# Changing a nanobody against a Roseburia helix-turn-helix regulator

The surface this nanobody covers, on a helix-turn-helix transcriptional regulator from Roseburia, mixes greasy and charged side chains. A helix near the target's N-terminus offers methionine, tryptophan and lysine, and a neighbouring patch offers arginine, glutamate and tyrosine.

Target sequence: MGLNNRVQMYRWKKKWSEEQLSRAAGVSRSVICKLENGANVNPTAEVAFRLADALNVDVRELFYYKGGEQDHGG

Starting nanobody: EVQLVESGGGLVQPGGSLRLSCAASGRIPNPDTDGWYRQAPGKGRELVAGIEADGSVLGYADSVKGRFTISRDNAKNTLYLQMNSLRPEDTAVYYCAFNERVYVGGARVYRVYWGQGTLVTVSS

Numbering runs sequentially along each chain, without an antibody scheme, and residues are the binder's unless marked as the target's. All structures and effects here come from computational prediction, and none is measured.

At the start, Thr33 in CDR1, framework Leu47 and Leu58 in CDR2 gather around target Met9, while Glu52 forms a salt bridge with target Lys13. In CDR3, Arg108 pairs with target Glu61, and Val112 rests on target Tyr64. Each mutant is compared with the working design, the best one so far.

## Tyr103Arg and Ala107Ile

Swapped into the working design, Tyr103Arg and Ala107Ile leave predicted binding about the same. CDR3 position 103 has no steady contact with either side chain. Ala107 grazes target Arg60, and isoleucine merely grazes target Asp58 as well. Neither change is kept.

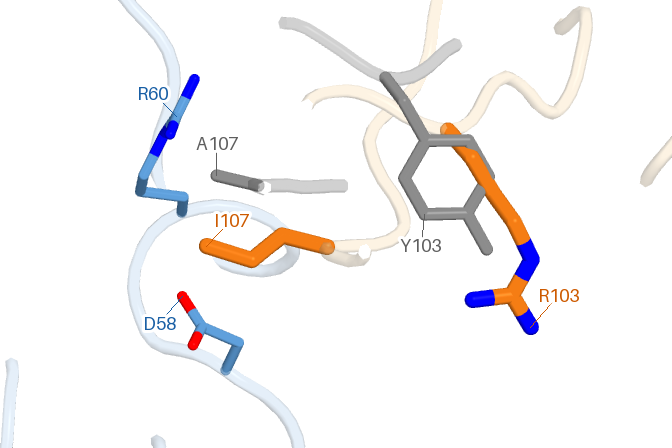
Ala107Ile and Tyr103Arg with target Asp58 and Arg60; old side chains are gray, new ones orange and target residues blue. The close-ups each come from a single predicted structure, whose polar contacts are dashed; only those that persist from model to model count as bonds in the text.

## Gly59Arg and Arg111Leu

The Gly59Arg, Arg111Leu mutant is predicted to bind far more weakly and is dropped. Gly59 in CDR2 lies just against target Trp12, while Arg111 in CDR3 has no steady partner. The mutant cannot be placed reliably, so crowding by the long Arg59 is only a possibility.

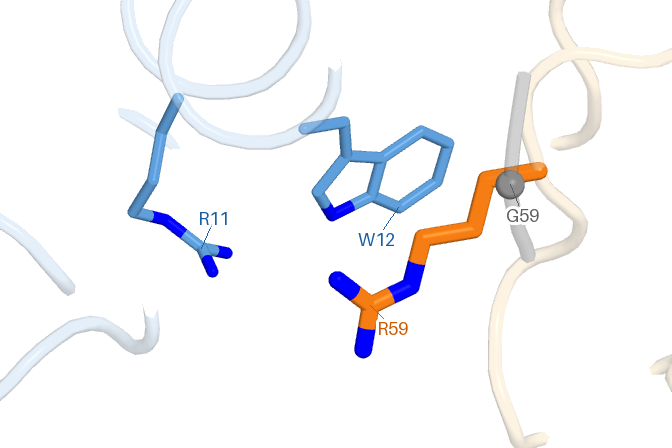
Gly59Arg with target Arg11 and Trp12.

## Gly59Trp, Ala107Trp and Val109Gln

With Gly59Trp, Ala107Trp and Val109Gln installed, the nanobody is expected to be a far poorer binder. Ala107 and Val109 only brush target Arg60. No dependable pose emerges, perhaps because tryptophan is too large to replace glycine or alanine here. The starting design stays.

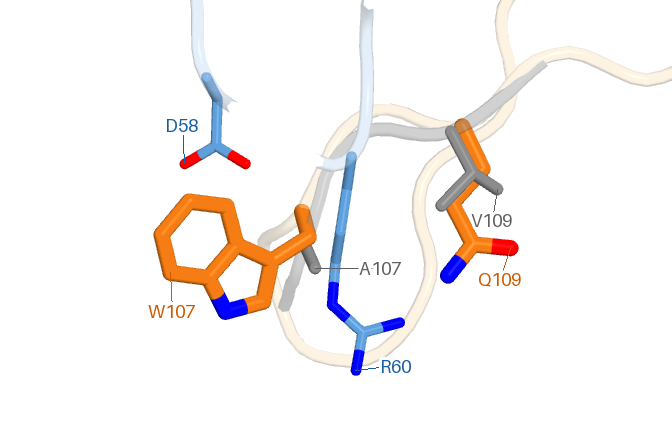
Ala107Trp and Val109Gln, laid onto the earlier pose, with target Asp58 and Arg60.

## Gly59Tyr and Tyr110Arg

Together, Gly59Tyr and Tyr110Arg sharply impair predicted binding and are discarded. Tyr110 in CDR3 lies against target Arg6 and Glu61 and hydrogen-bonds to target Tyr10. The new pose is uncertain, but arginine could be repelled by target Arg6, and position 59 again gains bulk.

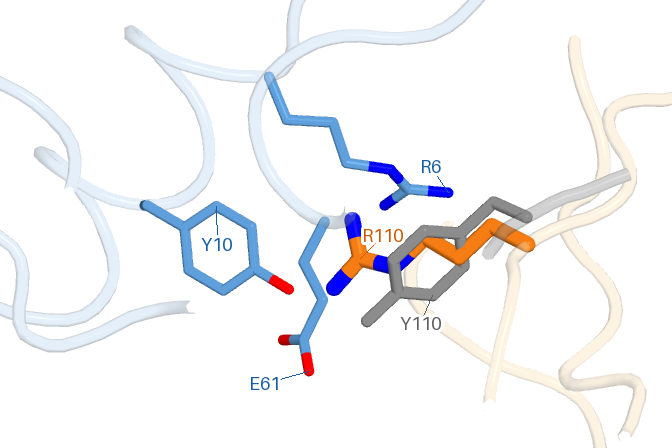
Tyr110Arg, laid onto the earlier pose, with target Arg6, Tyr10 and Glu61.

## Thr33Ser, Asp34Asn and Tyr110Arg

The Thr33Ser, Asp34Asn, Tyr110Arg mutant is modelled as a weaker binder and is not kept. Thr33 touches target Met9 and hydrogen-bonds to target Lys13, whereas Asp34 has no steady contact. Again the pose is unresolved. Arg110 recurs, making it a suspect, though it is never tested alone.

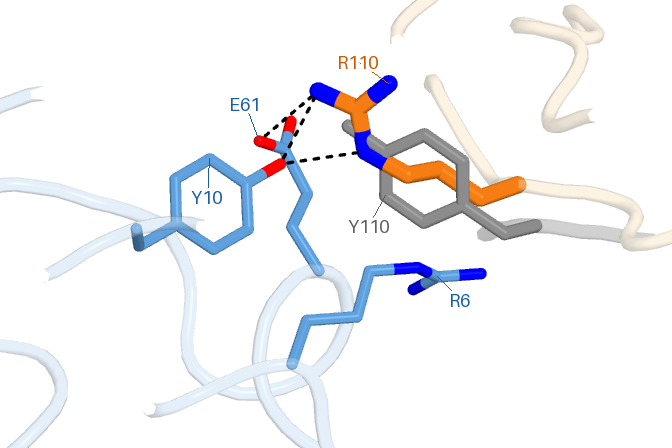
Tyr110Arg with target Arg6, Tyr10 and Glu61.

## Val104Arg and Arg111Ser

With Val104Arg and Arg111Ser installed, the nanobody is predicted to bind better. Neither CDR3 position had a steady contact. Now Arg104 forms a salt bridge with target Glu69, and Ser111 brushes target Gln70 and His72. The backbones of Tyr110 and Val112 also hydrogen-bond to target Gln70, so engaging the target's C-terminal tail probably explains the gain. This becomes the working design.

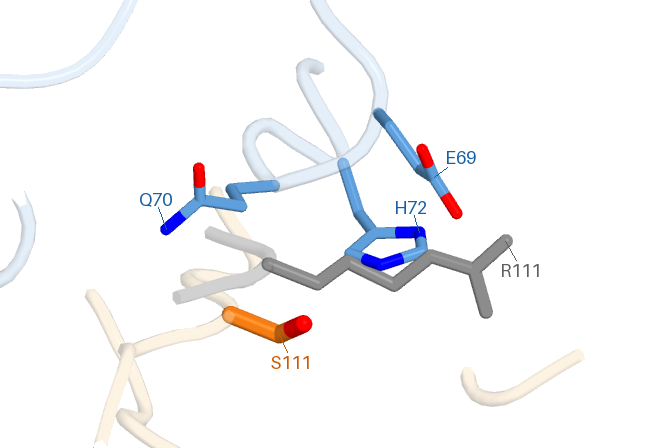
Arg111Ser with target Glu69, Gln70 and His72.

## Thr33Phe, Gly59Tyr and Asn99His

Introducing Thr33Phe, Gly59Tyr and Asn99His greatly weakens predicted binding. Rings replace Thr33, the glycine beside target Trp12, and Asn99, which in the starting design hydrogen-bonds to target Arg6. Any of them might crowd the interface, but without a trustworthy pose the cause stays open. None is kept.

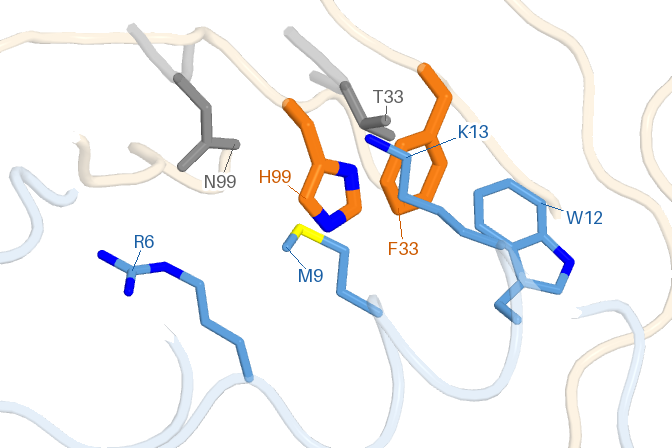
Thr33Phe and Asn99His with target Arg6, Met9, Trp12 and Lys13.

## Thr33Asp and Gly59Met

The Thr33Asp, Gly59Met mutant is computed to be a much weaker binder and is set aside. Its placement is unreliable. Aspartate could in principle pair with target Lys13, but it would also put charge against greasy target Met9, and even flexible methionine may not fit at 59.

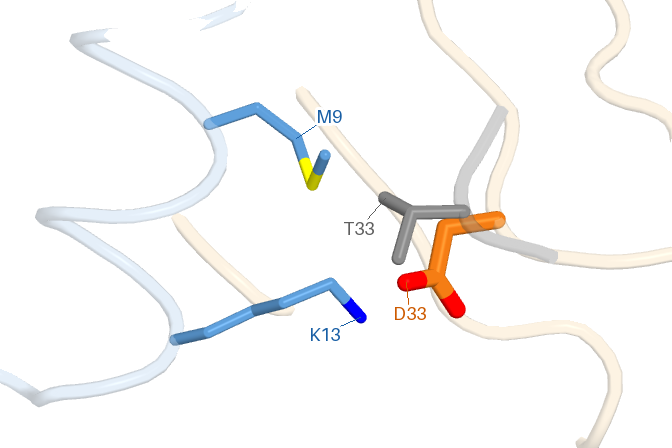
Thr33Asp, laid onto the earlier pose, with target Met9 and Lys13.

## Ser111Arg and Val112Thr

With Ser111Arg and Val112Thr installed, predicted binding improves. Position 111 regains its original arginine, again without a steady contact. Val112 lay on target Tyr64 and Asp71; threonine, similar in shape but carrying a hydroxyl, instead hydrogen-bonds to target Arg6.

That bond may help, although other contacts move too. Val109 settles against target Glu61, while Asn99 loses its hydrogen bond and Arg108 its salt bridge. Both changes enter the working design.

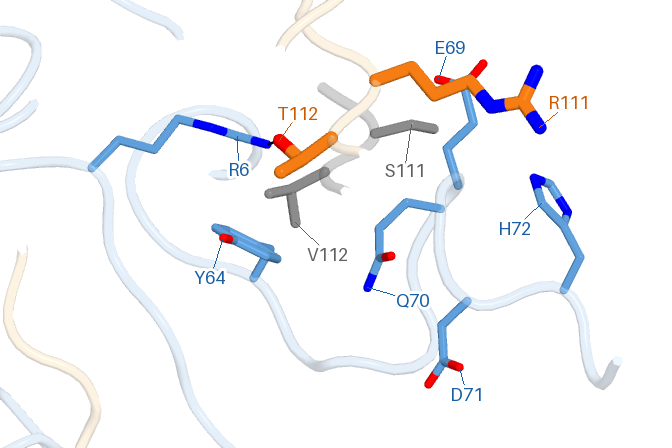
Val112Thr and Ser111Arg with target Arg6, Tyr64 and Glu69 through His72.

## Ala107Ile, Tyr110Ile and Thr112Met

Swapped in together, Ala107Ile, Tyr110Ile and Thr112Met severely reduce predicted binding, and the pose shifts. Ile107 only skims target Asp58. Tyr110 covered target Arg6, Met9 and Tyr10, whereas isoleucine meets target Arg6 and Glu61. Met112 rests on target Tyr64 but lacks the hydroxyl that bonded to target Arg6, a plausible cost. The mutant is dropped.

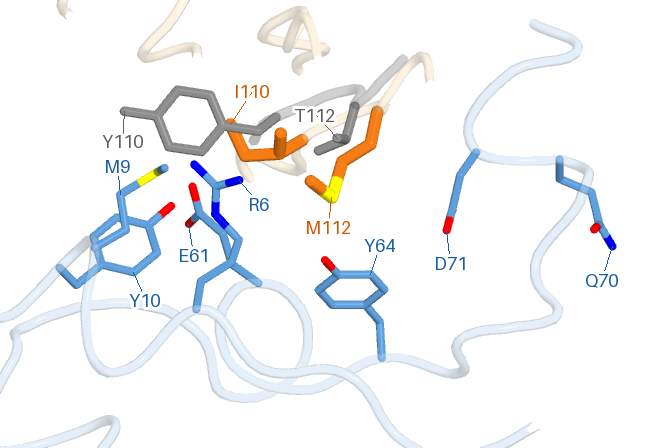
Tyr110Ile and Thr112Met with target residues including Arg6, Tyr10, Glu61 and Tyr64.

## Leu58Phe, Gly59Tyr and Val102Glu

The Leu58Phe, Gly59Tyr, Val102Glu mutant is expected to bind far less well and is not adopted. Leu58 fits against target Trp12 and Lys13, and Val102 has no steady partner. No convincing pose is found; adjacent rings in CDR2 may be too much for this helix face.

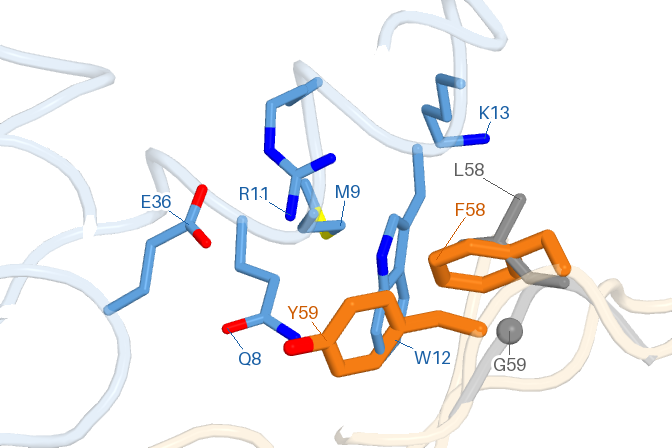
Leu58Phe and Gly59Tyr, laid onto the earlier pose, with target residues including Met9, Trp12 and Lys13.

## Ala107Ile, Val109Leu and Tyr110Ile

With Ala107Ile, Val109Leu and Tyr110Ile installed, the nanobody is predicted to be a better binder, in a shifted pose. Position 107, previously free, now leans on target Arg60, and position 109 moves from target Glu61 to Gln70. Ile110 sits against target Arg6 and Glu61, its backbone bonded to target Gln70. Elsewhere, Asp32 gains a hydrogen bond to target Tyr10.

Aliphatic side chains can nestle against the carbon stems of polar residues, which may be the benefit. Both isoleucines also appeared in the much weaker Met112 mutant, so keeping Thr112, adding Leu109, or both seem to matter. This is the new working design.

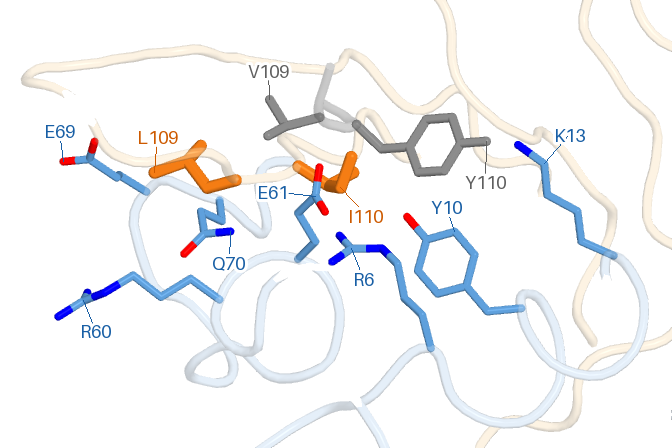
Tyr110Ile and Val109Leu with target residues including Arg6, Arg60, Glu61 and Gln70.

## Thr33Ser and Asn99Asp

Making Thr33Ser and Asn99Asp hardly alters predicted binding. Serine keeps the contact with target Met9 and adds a hydrogen bond to target Lys13. Asp99, like asparagine, only grazes target Arg6, forming no salt bridge. Gains may be offset by losses such as the bond from Asp32 to target Tyr10. The working design stays.

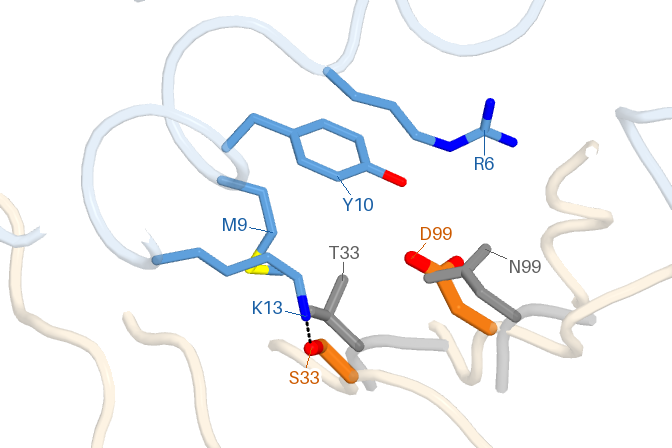
Thr33Ser and Asn99Asp with target Arg6, Met9, Tyr10 and Lys13.

## Leu58Tyr and Ile110Gln

The Leu58Tyr, Ile110Gln mutant is modelled as a far weaker binder, with no settled pose, and is discarded. Leu58 lay on target Met9 and Lys13, and Ile110 on target Arg6 and Glu61. Making both more polar may spoil packing at separate parts of the interface.

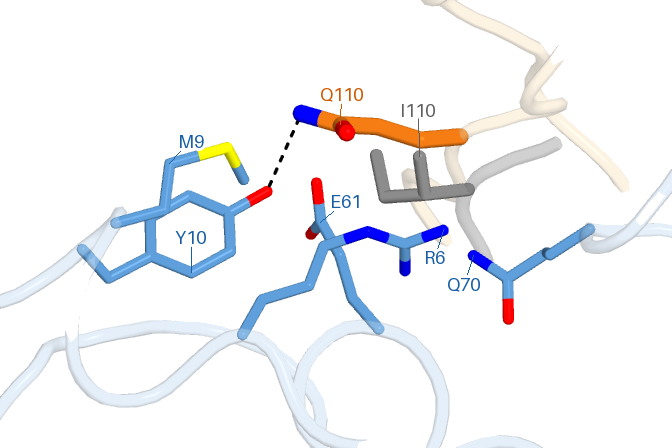
Ile110Gln with target Arg6, Met9, Tyr10, Glu61 and Gln70.

## Val57Ile and Leu58Ile

With Val57Ile and Leu58Ile installed, predicted binding falls steeply. Position 57 loses its faint touch on target Lys15, while Ile58 keeps leucine's partners, so local contacts explain little. The pose shifts, however, parting Arg104 from target Glu69 and bringing Arg101 near the like-charged target Arg6. These CDR2 changes are not kept.

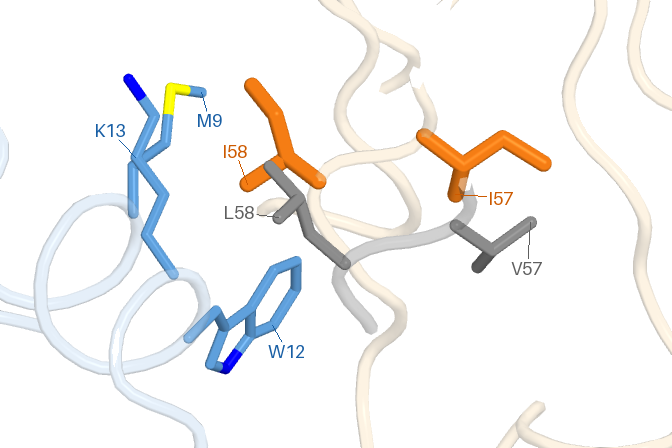
Leu58Ile and Val57Ile with target Met9, Trp12 and Lys13.

## Asp32Thr and Leu109Asp

Swapped into the working design, Asp32Thr and Leu109Asp impair predicted binding. Thr32 loses the hydrogen bond to target Tyr10, and Asp109 leaves target Gln70 to brush target Arg60. The Arg104 salt bridge and backbone bonds to target Gln70 also go. New salt bridges from Arg101 and Arg108 to target Glu61 apparently cannot compensate, and the mutant is dropped.

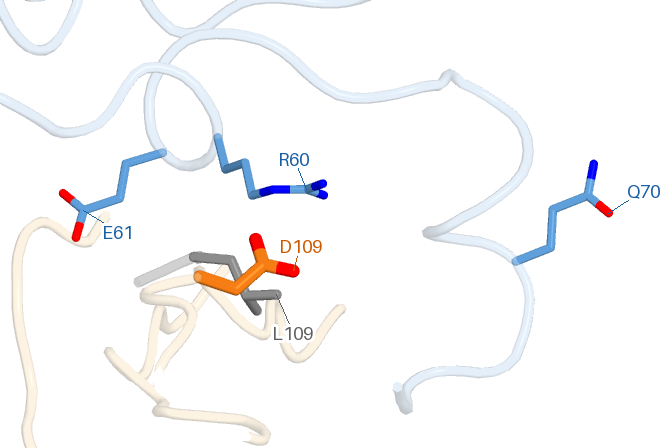
Leu109Asp with target Arg60, Glu61 and Gln70.

## Asn99Lys, Ile107Val and Ile110Val

The Asn99Lys, Ile107Val, Ile110Val mutant is predicted to bind much more weakly, in a different pose. Lys99 hydrogen-bonds to target Tyr64, and the smaller valines leave target Arg60, Arg6 and Glu61 for target Tyr64 and Tyr65. Arg104 again loses its salt bridge, and Arg101 approaches target Arg6, probably outweighing the new contacts. Nothing is carried forward.

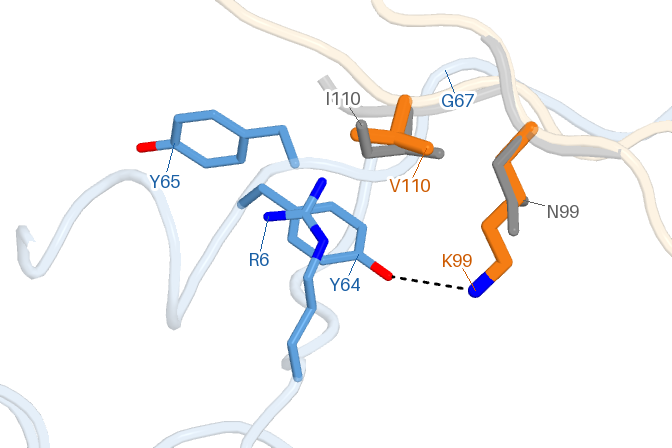
Ile110Val and Asn99Lys, with the old binder laid onto the new pose, near target Arg6, Tyr64, Tyr65 and Gly67.

## Glu52Val and Arg111Leu

With Glu52Val and Arg111Leu installed, the nanobody is expected to bind about equally well. Valine gives up the salt bridge to target Lys13, while leucine rests on target Gln70, which arginine only skimmed. These effects may cancel, or both may be small. The working design is unchanged.

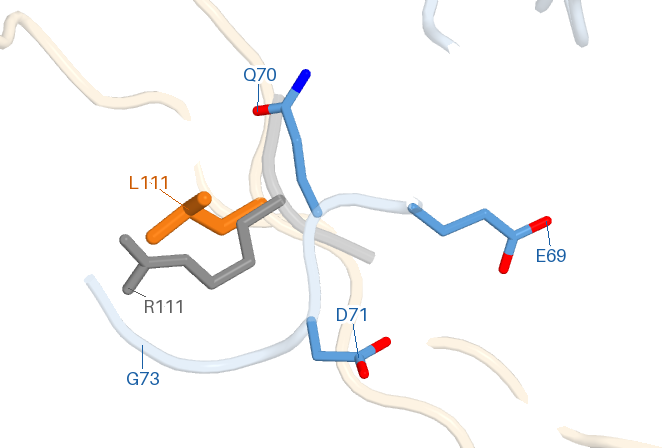
Arg111Leu with target Glu69, Gln70, Asp71 and Gly73.

## The resulting design

The best design carries Val104Arg, Ala107Ile, Val109Leu, Tyr110Ile and Val112Thr, all in CDR3. It is predicted to bind far better than the start, with moderate confidence in the modelled interface.

Final nanobody: EVQLVESGGGLVQPGGSLRLSCAASGRIPNPDTDGWYRQAPGKGRELVAGIEADGSVLGYADSVKGRFTISRDNAKNTLYLQMNSLRPEDTAVYYCAFNERVYRGGIRLIRTYWGQGTLVTVSS

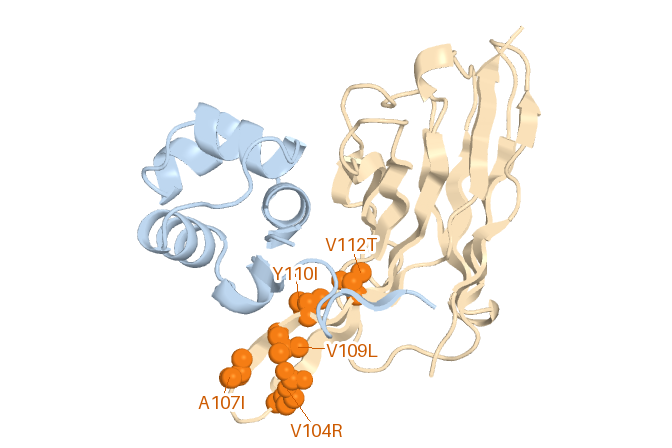
The final complex, with the target pale blue, the binder pale orange and side chains that differ from the start as orange spheres.

## What the target wants

On the target helix bearing Met9, Trp12 and Lys13, the predictions favor the original fit: a small hydroxyl side chain at 33, leucines at 47 and 58, and glycine at 59. Every mutant replacing Leu58 or Gly59 fares far worse, although each carries other changes too.

In CDR3, they favor arginine at 104 for target Glu69, threonine at 112 for target Arg6, and large aliphatic side chains at 107, 109 and 110 against target Arg60, Gln70, Arg6 and Glu61. The backbones of residues 110, 112 and 114 hold the target's tail from Gln70 to Gly74, and Asp32 in CDR1 bonds to target Tyr10. Because changes always come in groups, these individual roles are inferences.

The predictions argue against bulk at 59, arginine or glutamine at 110, and shifts that bring positive charge near target Arg6. Above all, they favor keeping hold of the tail, since mutants that lose the salt bridge to target Glu69 fare worse even when they gain others.